# A helical minibinder against a fungal hypersensitive response-inducing protein

A loop aspartate marked one edge of the site, placing a negative charge beside a largely nonpolar stretch of β-sheet. It belonged to the target, the hypersensitive response-inducing protein from Sordariomycetes.

Target sequence: MKFSAVIFAAGASAAAVKRQQAVFEVSDFSAACIPHSSQCLYSFGVLQPGTMEQTPVHCEAMVTSDGSLPEIQDGTCGESSRTFTVTKSAEGLTLVVSQPITPSSDQTGQHLIPNGELVTSDEPNARVQSYQGSPNFDLIPQ

The starting binder, 89 residues long: SLEELEEDTNEIEQLLKELDKYGKNLEIISKAIRYMAKMTKEELRELLKKTKSKKDRRTIKRNVRRLDKAIKRASKTIAEAKRRRKANQ

A model of the two together, with the target as the first chain:
């Protein structure tokens, strides 16, 4: 990755940076495709800050894939109304957690997992992708 | 089928016998094993509702107990791996 003077100059024009509050806090995040298997797992806890919630709700999905971490369209979070999705882009994987507030609106938080935190093993017969970043991060408003 | 679910149960137990081979992947693989055990247990419980044969019902219940033990062991291993990860942060 290159850093250039143009990038730093563009950053200097953002002197009034908005601070965003976390909608959800992710803990114990794990994501990997299993060696010698067609299965990949997402597993993490989700906590809503600023509420009475003290124990993270557990979210997980296991799906078949080709050794790369897949998109998730219908991820569930235990006995809660929370759901999650994972979408792919050129920049990486975007995790979104949603929770109904009213019958017609959701509270939604997101985090981009950049490609640099995704590692592919080079072992024979186990070329599988895994997440190697921080297990804890915040989900911010879309 | 019951035969397929029993085979899945056998595989889950075999994976648990090989936990010392996973190194840095221990936490995620143990989480995967626990997930598979929970799903297989759920399928066996649904099958039990539809099964009248006394022999088959005994087999289903035995495999549910095997999976309960597998879930418990995988959960202990996940907790151990999490402690090691936090100690290295």
């Amino acid at each position: 990755m290159k850093f250039s003077a143009v990038i730093f100059a563009a950053g200097a024009s953002a002197a009034a940076v908005k601070r965003q509050q976390a909608v959800f806090e992710v803990s114990d995040f794990s994501a990997a495709c299993i060696p010698h298997s067609s299965q990949c797992l997402y597993s993490f806890g989700v906590l809503q800050p600023g509420t009475m919630e003290q124990t993270p709700v557990h979210c997980e999905a296991m799906v078949t894939s080709d050794g790369s971490l897949p998109e998730i369209q219908d991820g569930t979070c235990g006995e809660s109304s929370r759901t999650f999705t994972v979408t792919k882009s050129a920049e990486g994987l975007t995790l979104v957690v949603s929770q109904p507030i009213t019958p017609s609106s959701d509270q939604t938080g997101q985090h981009l997992i950049p490609n640099g935190e995704l590692v592919t093993s080079d072992e024979p017969n186990a070329r599988v992708q895994s997440y190697q970043g921080s297990p804890n991060f915040d989900l911010i408003p879309q | 089928s019951l035969e397929e679910l029993e085979e899945d149960t056998n595989e889950i137990e075999q994976l648990l016998k090989e936990l010392d081979k996973y190194g840095k992947n221990l936490e995620i693989i143990s989480k995967a094993i626990r997930y598979m055990a929970k799903m297989t247990k759920e399928e066996l419980r649904e099958l039990l509702k539809k099964t009248k044969s006394k022999k088959d019902r005994r087999t289903i219940k035995r495999n549910v107990r095997r999976l309960d033990k597998a879930i418990k062991r995988a959960s202990k291993t996940i907790a151990e791996a999490k402690r090691r990860r936090k100690a290295n942060q």

Nothing was measured at the bench: the structures were predicted, and each effect was judged by how the model rated the interface.

The binder's second helix lay across the sheet, touching it through Ile28, Ile29, Lys31, Ala32, Tyr35 and Met36. From its third helix, Lys82 and Arg85 reached that aspartate, target Asp28. This design served as the current lead until another outranked it.

## Around target Asp28

Trial 1 combined K31Y, R85V and K86R. Binder Lys31 had hydrogen-bonded to target Ser30 and the backbone of target Asp28, while Arg85 formed a salt bridge with that aspartate and Lys86 grazed it. Predicted affinity fell steeply. The model could not place the binder reliably, plausibly because two polar anchors had gone at once.

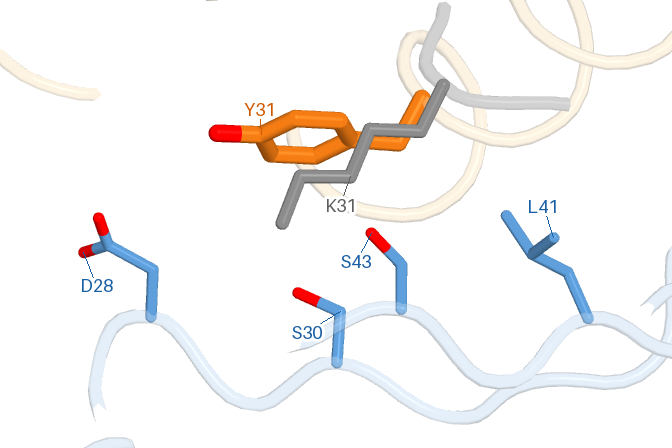
K31Y beside target Asp28 and Ser30, with the old side chain in gray, the new one in orange and target residues in blue. Here and below, any dashes link polar atoms that lie close in one sampled model; some don't hold up in repeat predictions, and the text doesn't count them.

Trial 2 made the swaps E27K, I29V and K31R. Binder Glu27 had brushed target Ser30, Ile29 had rested on target Pro35, and Lys31 had supplied its hydrogen bonds. The variant ranked far worse, with no dependable binding geometry. Arginine kept the charge at position 31, but its broad, flat tip may not have fitted where lysine's compact amine did.

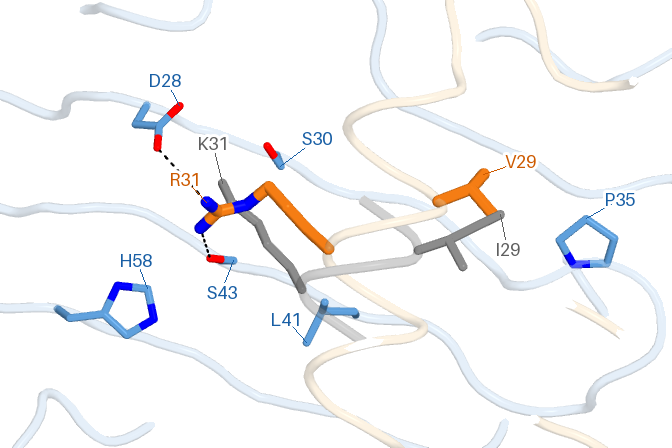
K31R and I29V near target Asp28, Ser30 and Pro35.

In trial 3, R34H, K82Y and K86N replaced binder Arg34, which skimmed target His58, Lys82, which lay against target Asp28 in a salt bridge, and the peripheral Lys86. The result was a predicted loss, and the pose became uncertain. Removing positive charge probably reduced the attraction to the aspartate.

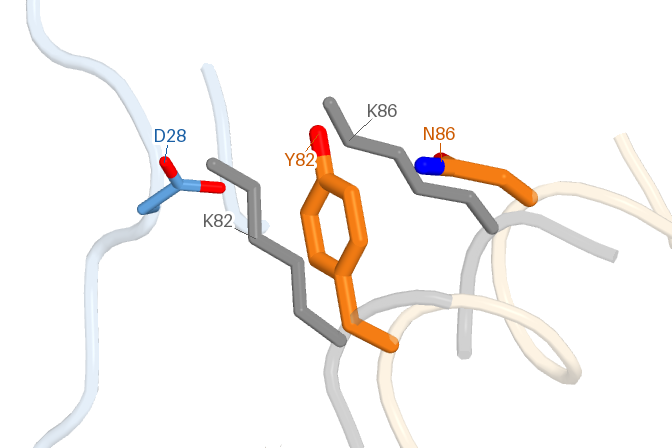
K82Y and K86N next to target Asp28.

## The patch at target Leu41, Glu60 and Met62

Trial 4 brought G23I, K31M and Y35L. Binder Gly23 had no lasting contact, Lys31 held target Asp28 and Ser30, and Tyr35 spread over target Leu41, Glu60 and Met62. By the model, this design was much less likely to bind. No clear complex emerged. Methionine cannot donate lysine's hydrogen bonds and leucine covers less surface than tyrosine, so either could have contributed.

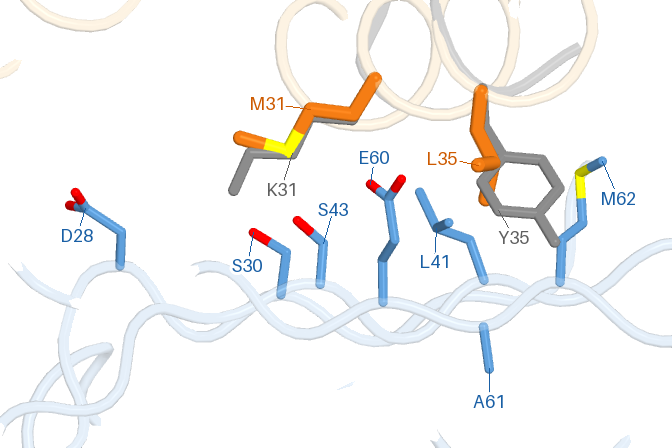
Y35L and K31M with target Asp28, Ser30, Leu41, Glu60 and Met62.

E27Q, M36L and R85Y made up trial 5. Binder Glu27 had lightly touched target Ser30, Met36 had leaned on target Met62, and Arg85 had paired with target Asp28. Predicted affinity fell. Gln27 and Leu36 kept the old contacts, whereas Tyr85 settled on target Pro135 without a salt bridge. The ring's packing apparently did not repay the lost charge pair.

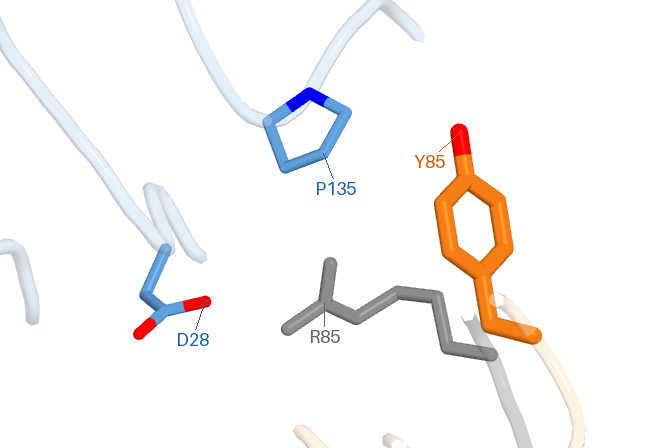
R85Y with target Asp28 and Pro135.

Trial 6 tested Y35L, M36V and Q89G. Binder Tyr35 and Met36 had both covered target Met62, and Gln89 had just reached target Pro135. A large predicted loss followed, leaving no trustworthy pose. Since binder Lys31 was intact, shrinking the side chains over this patch seemed the likeliest cause.

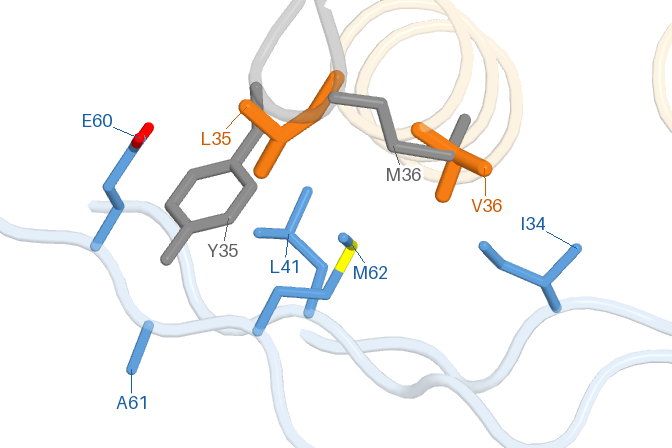
Y35L and M36V near target Ile34, Leu41, Glu60 and Met62.

Trial 7 introduced A32Y, Y35H and M36W. Binder Ala32 had sat on target Ile34, with Tyr35 and Met36 over the neighboring patch. The ranking was essentially unchanged, and the swaps were not kept. Tyr32 reached target Ile34, Gln39 and Met62, His35 retained tyrosine's partners and hydrogen-bonded to target Glu60, and Trp36 made no lasting contact. Gains and losses may have cancelled.

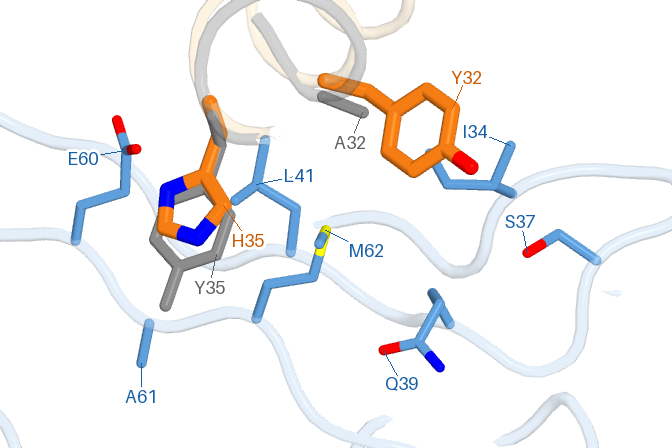
Y35H and A32Y among target Ile34, Gln39, Leu41, Glu60 and Met62.

Trial 8 applied I29Y, K31N and Y35R to the binder residues facing target Pro35, Asp28 and the Leu41 patch, respectively. It ranked far worse, and the model found no convincing placement. Asparagine was perhaps too short for lysine's hydrogen bonds, and arginine may have suited the nonpolar patch poorly despite target Glu60 nearby.

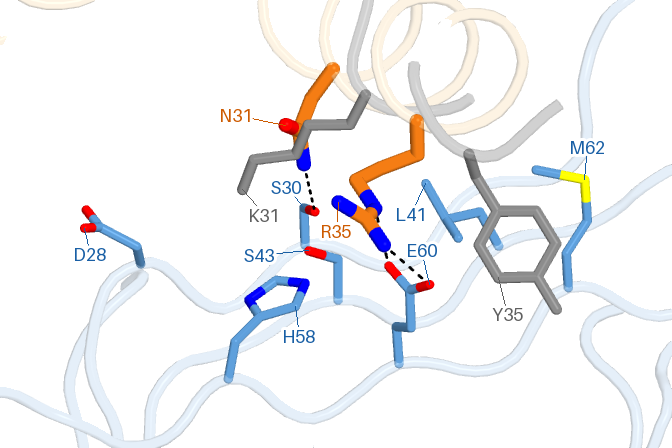
Y35R and K31N with target Asp28, Ser30, Leu41 and Glu60.

## Along target Ser30 to Pro35

Trial 9 joined L26I, I28V and I29F. Binder Leu26 had no regular partner, Ile28 lay on target Ser30, Ala32 and Leu41, and Ile29 met target Pro35. Predicted affinity rose sharply, and this design became the current lead.

Binder Val28 now followed target Ser30, Ala31 and Ala32, while Phe29 spanned target Ala32, Ile34 and Pro35. Ile26 stayed off the target, and binder Asn25 gained a hydrogen bond to target Gln132. A smaller side chain beside a broad ring may have seated the helix more snugly along the strand, though no single swap could take the credit.

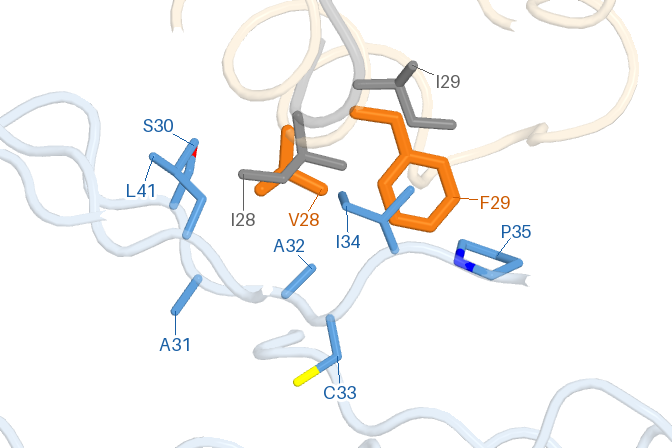
I28V and I29F along target Ser30, Ala31, Ala32, Ile34 and Pro35.

Trial 10 tried N25L, Y35W and R85K. Binder Asn25 had bonded to target Gln132, Tyr35 had covered the target's Leu41 patch, and Arg85 had engaged target Asp28 and Pro135. The predicted loss was large, and the pose unresolved. Leucine lacks asparagine's polar amide, tryptophan may have been too bulky, and lysine may have lacked arginine's reach.

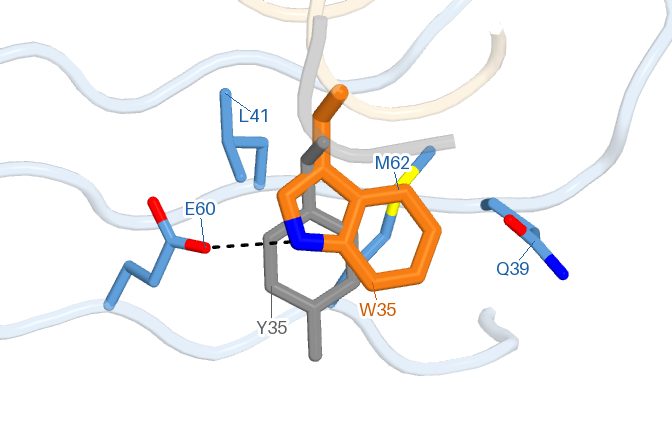
Y35W beside target Gln39, Leu41, Glu60 and Met62.

Trial 11 consisted of S1D, Y22R and E46K. Of these binder positions only Tyr22 had met the target, faintly, at Pro35. Predicted affinity held level, so the current lead stayed. None of the new residues made a persistent contact, which probably explained why the charge changes were tolerated.

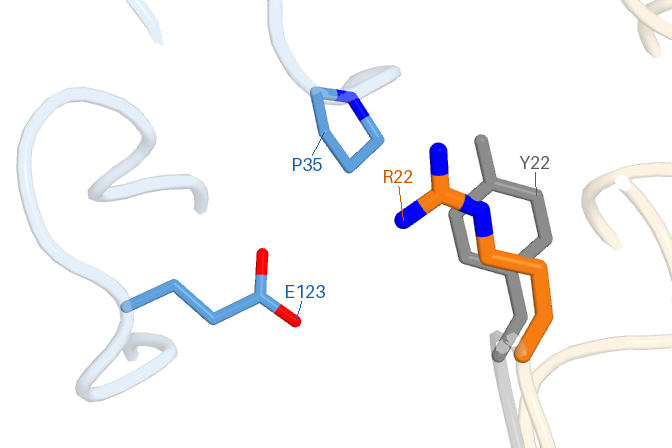
Y22R with target Pro35 and Glu123.

Trial 12 repeated Y22R alongside S30A and A70V, two binder positions without steady target partners. The design ranked about the same and was set aside. Arg22 grazed target Pro35 as tyrosine had, suggesting that this marginal contact did not need a ring.

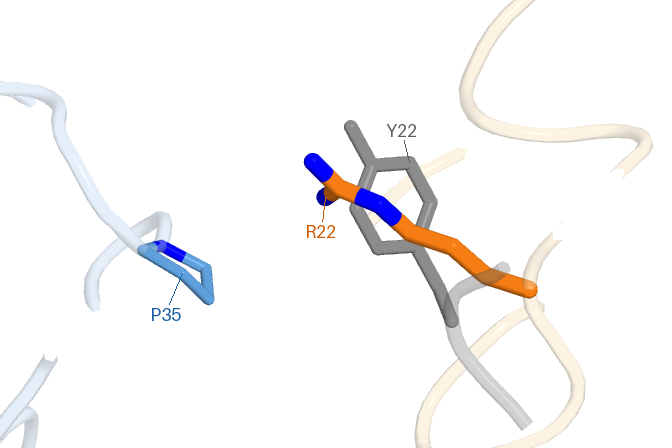
Y22R near target Pro35, with the old binder superimposed on the new pose.

Trial 13 combined G23S, F29R and L48Y. Only binder Phe29 had been in regular contact, covering target Ala32, Ile34 and Pro35. The model found the variant much less likely to bind. Arg29 retained only target Pro35. Binder Val28 lost target Ala31 and Arg85 lost target Pro135, although Tyr35 picked up target Ala61. With the other swaps still off the interface, a charged group displacing the ring from a nonpolar surface was the probable cause.

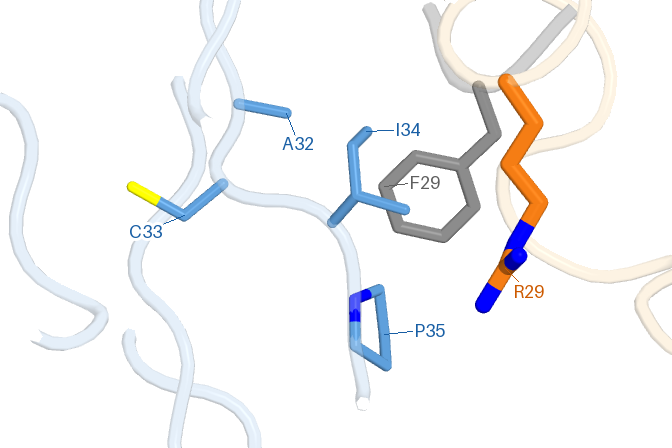
F29R against target Ala32, Cys33, Ile34 and Pro35.

In trial 14 the swaps were S1G, V28I and K31M. Binder Ser1 had no lasting contact, Val28 lay along target Ser30 to Ala32, and Lys31 bonded to target Asp28 and Ser30. Predicted affinity dropped heavily, and the binder had no settled position. Isoleucine had allowed a pose in the starting design, so suspicion fell mainly on the missing lysine amine.

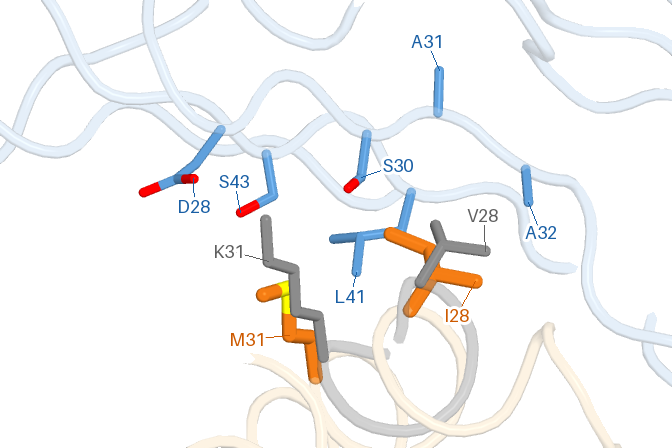
V28I and K31M near target Asp28, Ser30, Ala31 and Ala32.

## The binder's framework and rim

Trial 15 made I33A, L67N and R73K, in the binder's second and third helices, where none of the old residues had consistently touched the target. It ranked better and became the current lead. The new residues also stayed off the target, so contacts did not explain the gain.

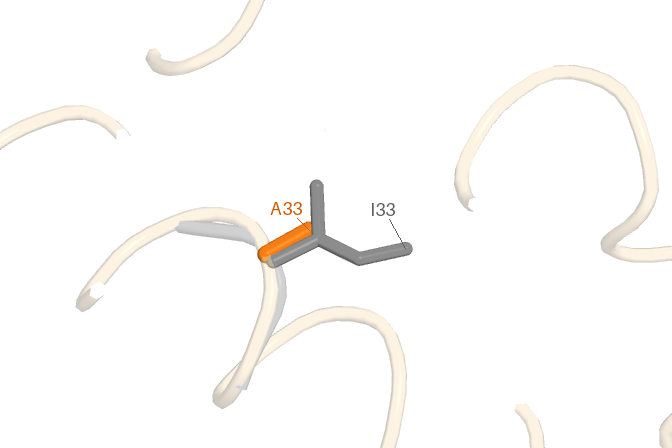
I33A, with no target residue close enough to be drawn.

Trial 16 introduced D20P, Y22R and M39A, again at binder positions without stable contacts in the current lead. This was a predicted gain, and all three swaps were carried forward. Arg22 brushed target Pro35, and binder Phe29 regained a lapsed contact with target Ala32. A subtle repositioning was possible, but Y22R had appeared in two neutral trials and could not be singled out.

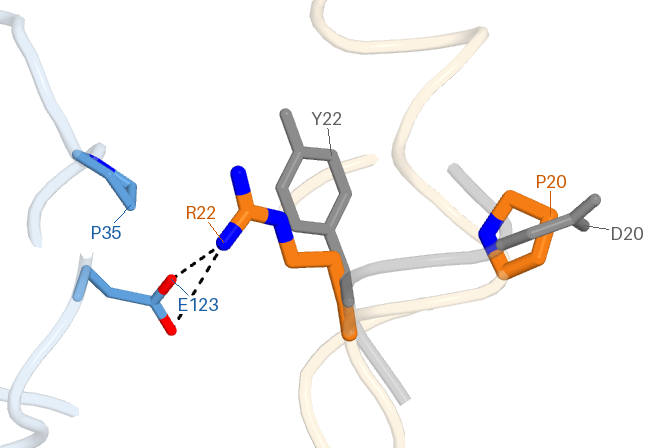
Y22R and D20P with target Pro35 and Glu123.

## Polar contacts at target Gln132 and Asp28

Trial 17 tested N25V, K31R and R85L. Binder Asn25 had held target Gln132, Lys31 target Asp28 and Ser30, and Arg85 target Asp28 and Pro135. The design ranked far worse, with no reliable pose. Valine and leucine could not reproduce the polar bonds, and arginine may again have been a poor substitute at position 31.

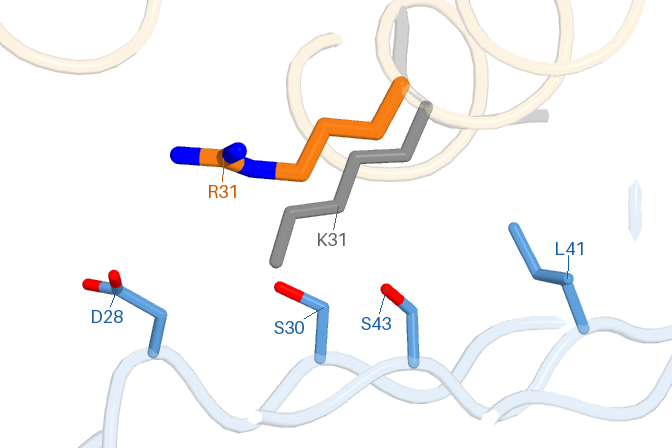
K31R beside target Asp28, Ser30, Leu41 and Ser43.

Trial 18 brought E27V, F29S and K31R. Binder Glu27 had sat near the like charge of target Asp28, Phe29 had covered target Ala32 and Pro35, and Lys31 had made its usual hydrogen bonds. Predicted affinity fell a long way, and the complex was poorly defined. Any relief of repulsion was presumably outweighed by losing the ring, the lysine or both.

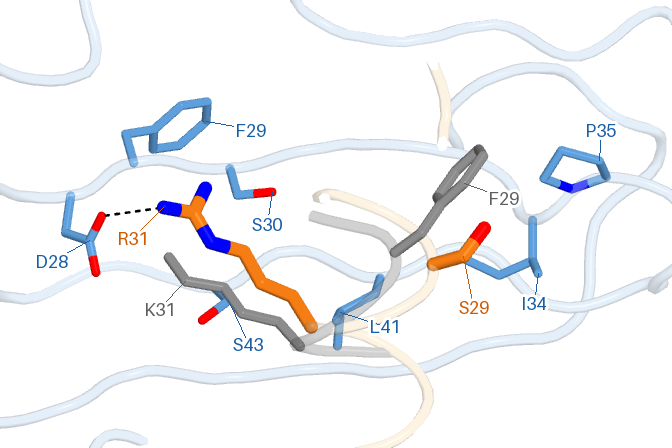
K31R and F29S near target Asp28, Ser30, Ile34 and Pro35.

Trial 19 combined N25L, M36L and K82N. Binder Asn25 had bonded to target Gln132, Met36 had touched target Ile34 and Met62, and Lys82 had paired with target Asp28. The variant was less likely to bind, by the model. Leu25 only skimmed target Ser130 and Gln132, Leu36 kept just Met62, and Asn82 scarcely reached Asp28. Each thinned contact could have contributed.

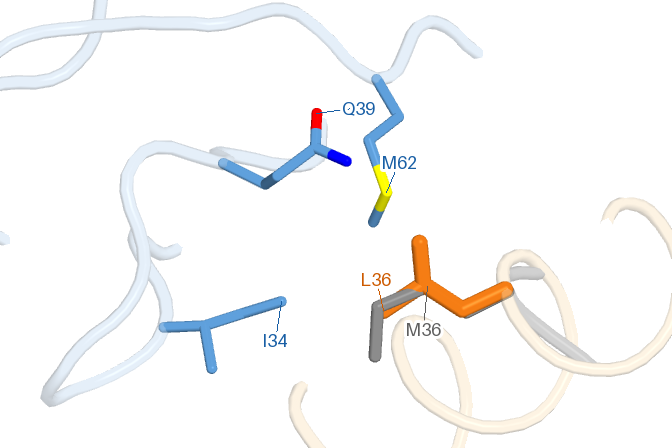
M36L with target Ile34, Gln39 and Met62.

## The whole interface

The best design came from trial 16. It carried D20P, Y22R, L26I, I28V, I29F, I33A, M39A, L67N and R73K, ranked far better than the start, and had a confidently predicted interface.

Final sequence: SLEELEEDTNEIEQLLKELPKRGKNIEVFSKAARYMAKATKEELRELLKKTKSKKDRRTIKRNVRRNDKAIKKASKTIAEAKRRRKANQ

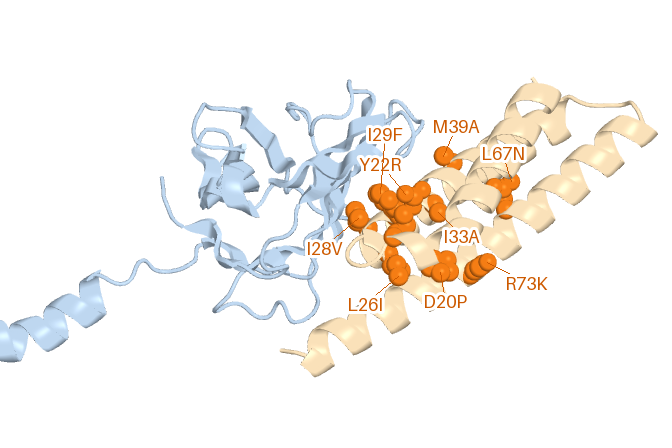
The final complex, with the target in pale blue, the binder in pale orange and side chains that differ from the start as orange spheres.

The predictions favored a nonpolar helix face bordered by polar anchors. At its center they preferred a compact valine at binder position 28 beside phenylalanine at 29, covering target Ser30 to Pro35. Binder Tyr35 and Met36 suited the patch around target Met62. Histidine at 35 was tolerated when its neighbors also changed, whereas designs with leucine, arginine or tryptophan there ranked far worse.

At the edges, the model favored binder Lys31 for hydrogen bonds to target Asp28 and Ser30, Lys82 and Arg85 for salt bridges to that aspartate, and Asn25 for target Gln132. Every design lacking Lys31 suffered a large predicted loss, even with arginine in its place. Because swaps always came in groups, these preferences remained inferences. Taken together, the predictions argued against replacing that lysine, stripping positive charge from around target Asp28, or putting a charged or small polar side chain at binder position 29.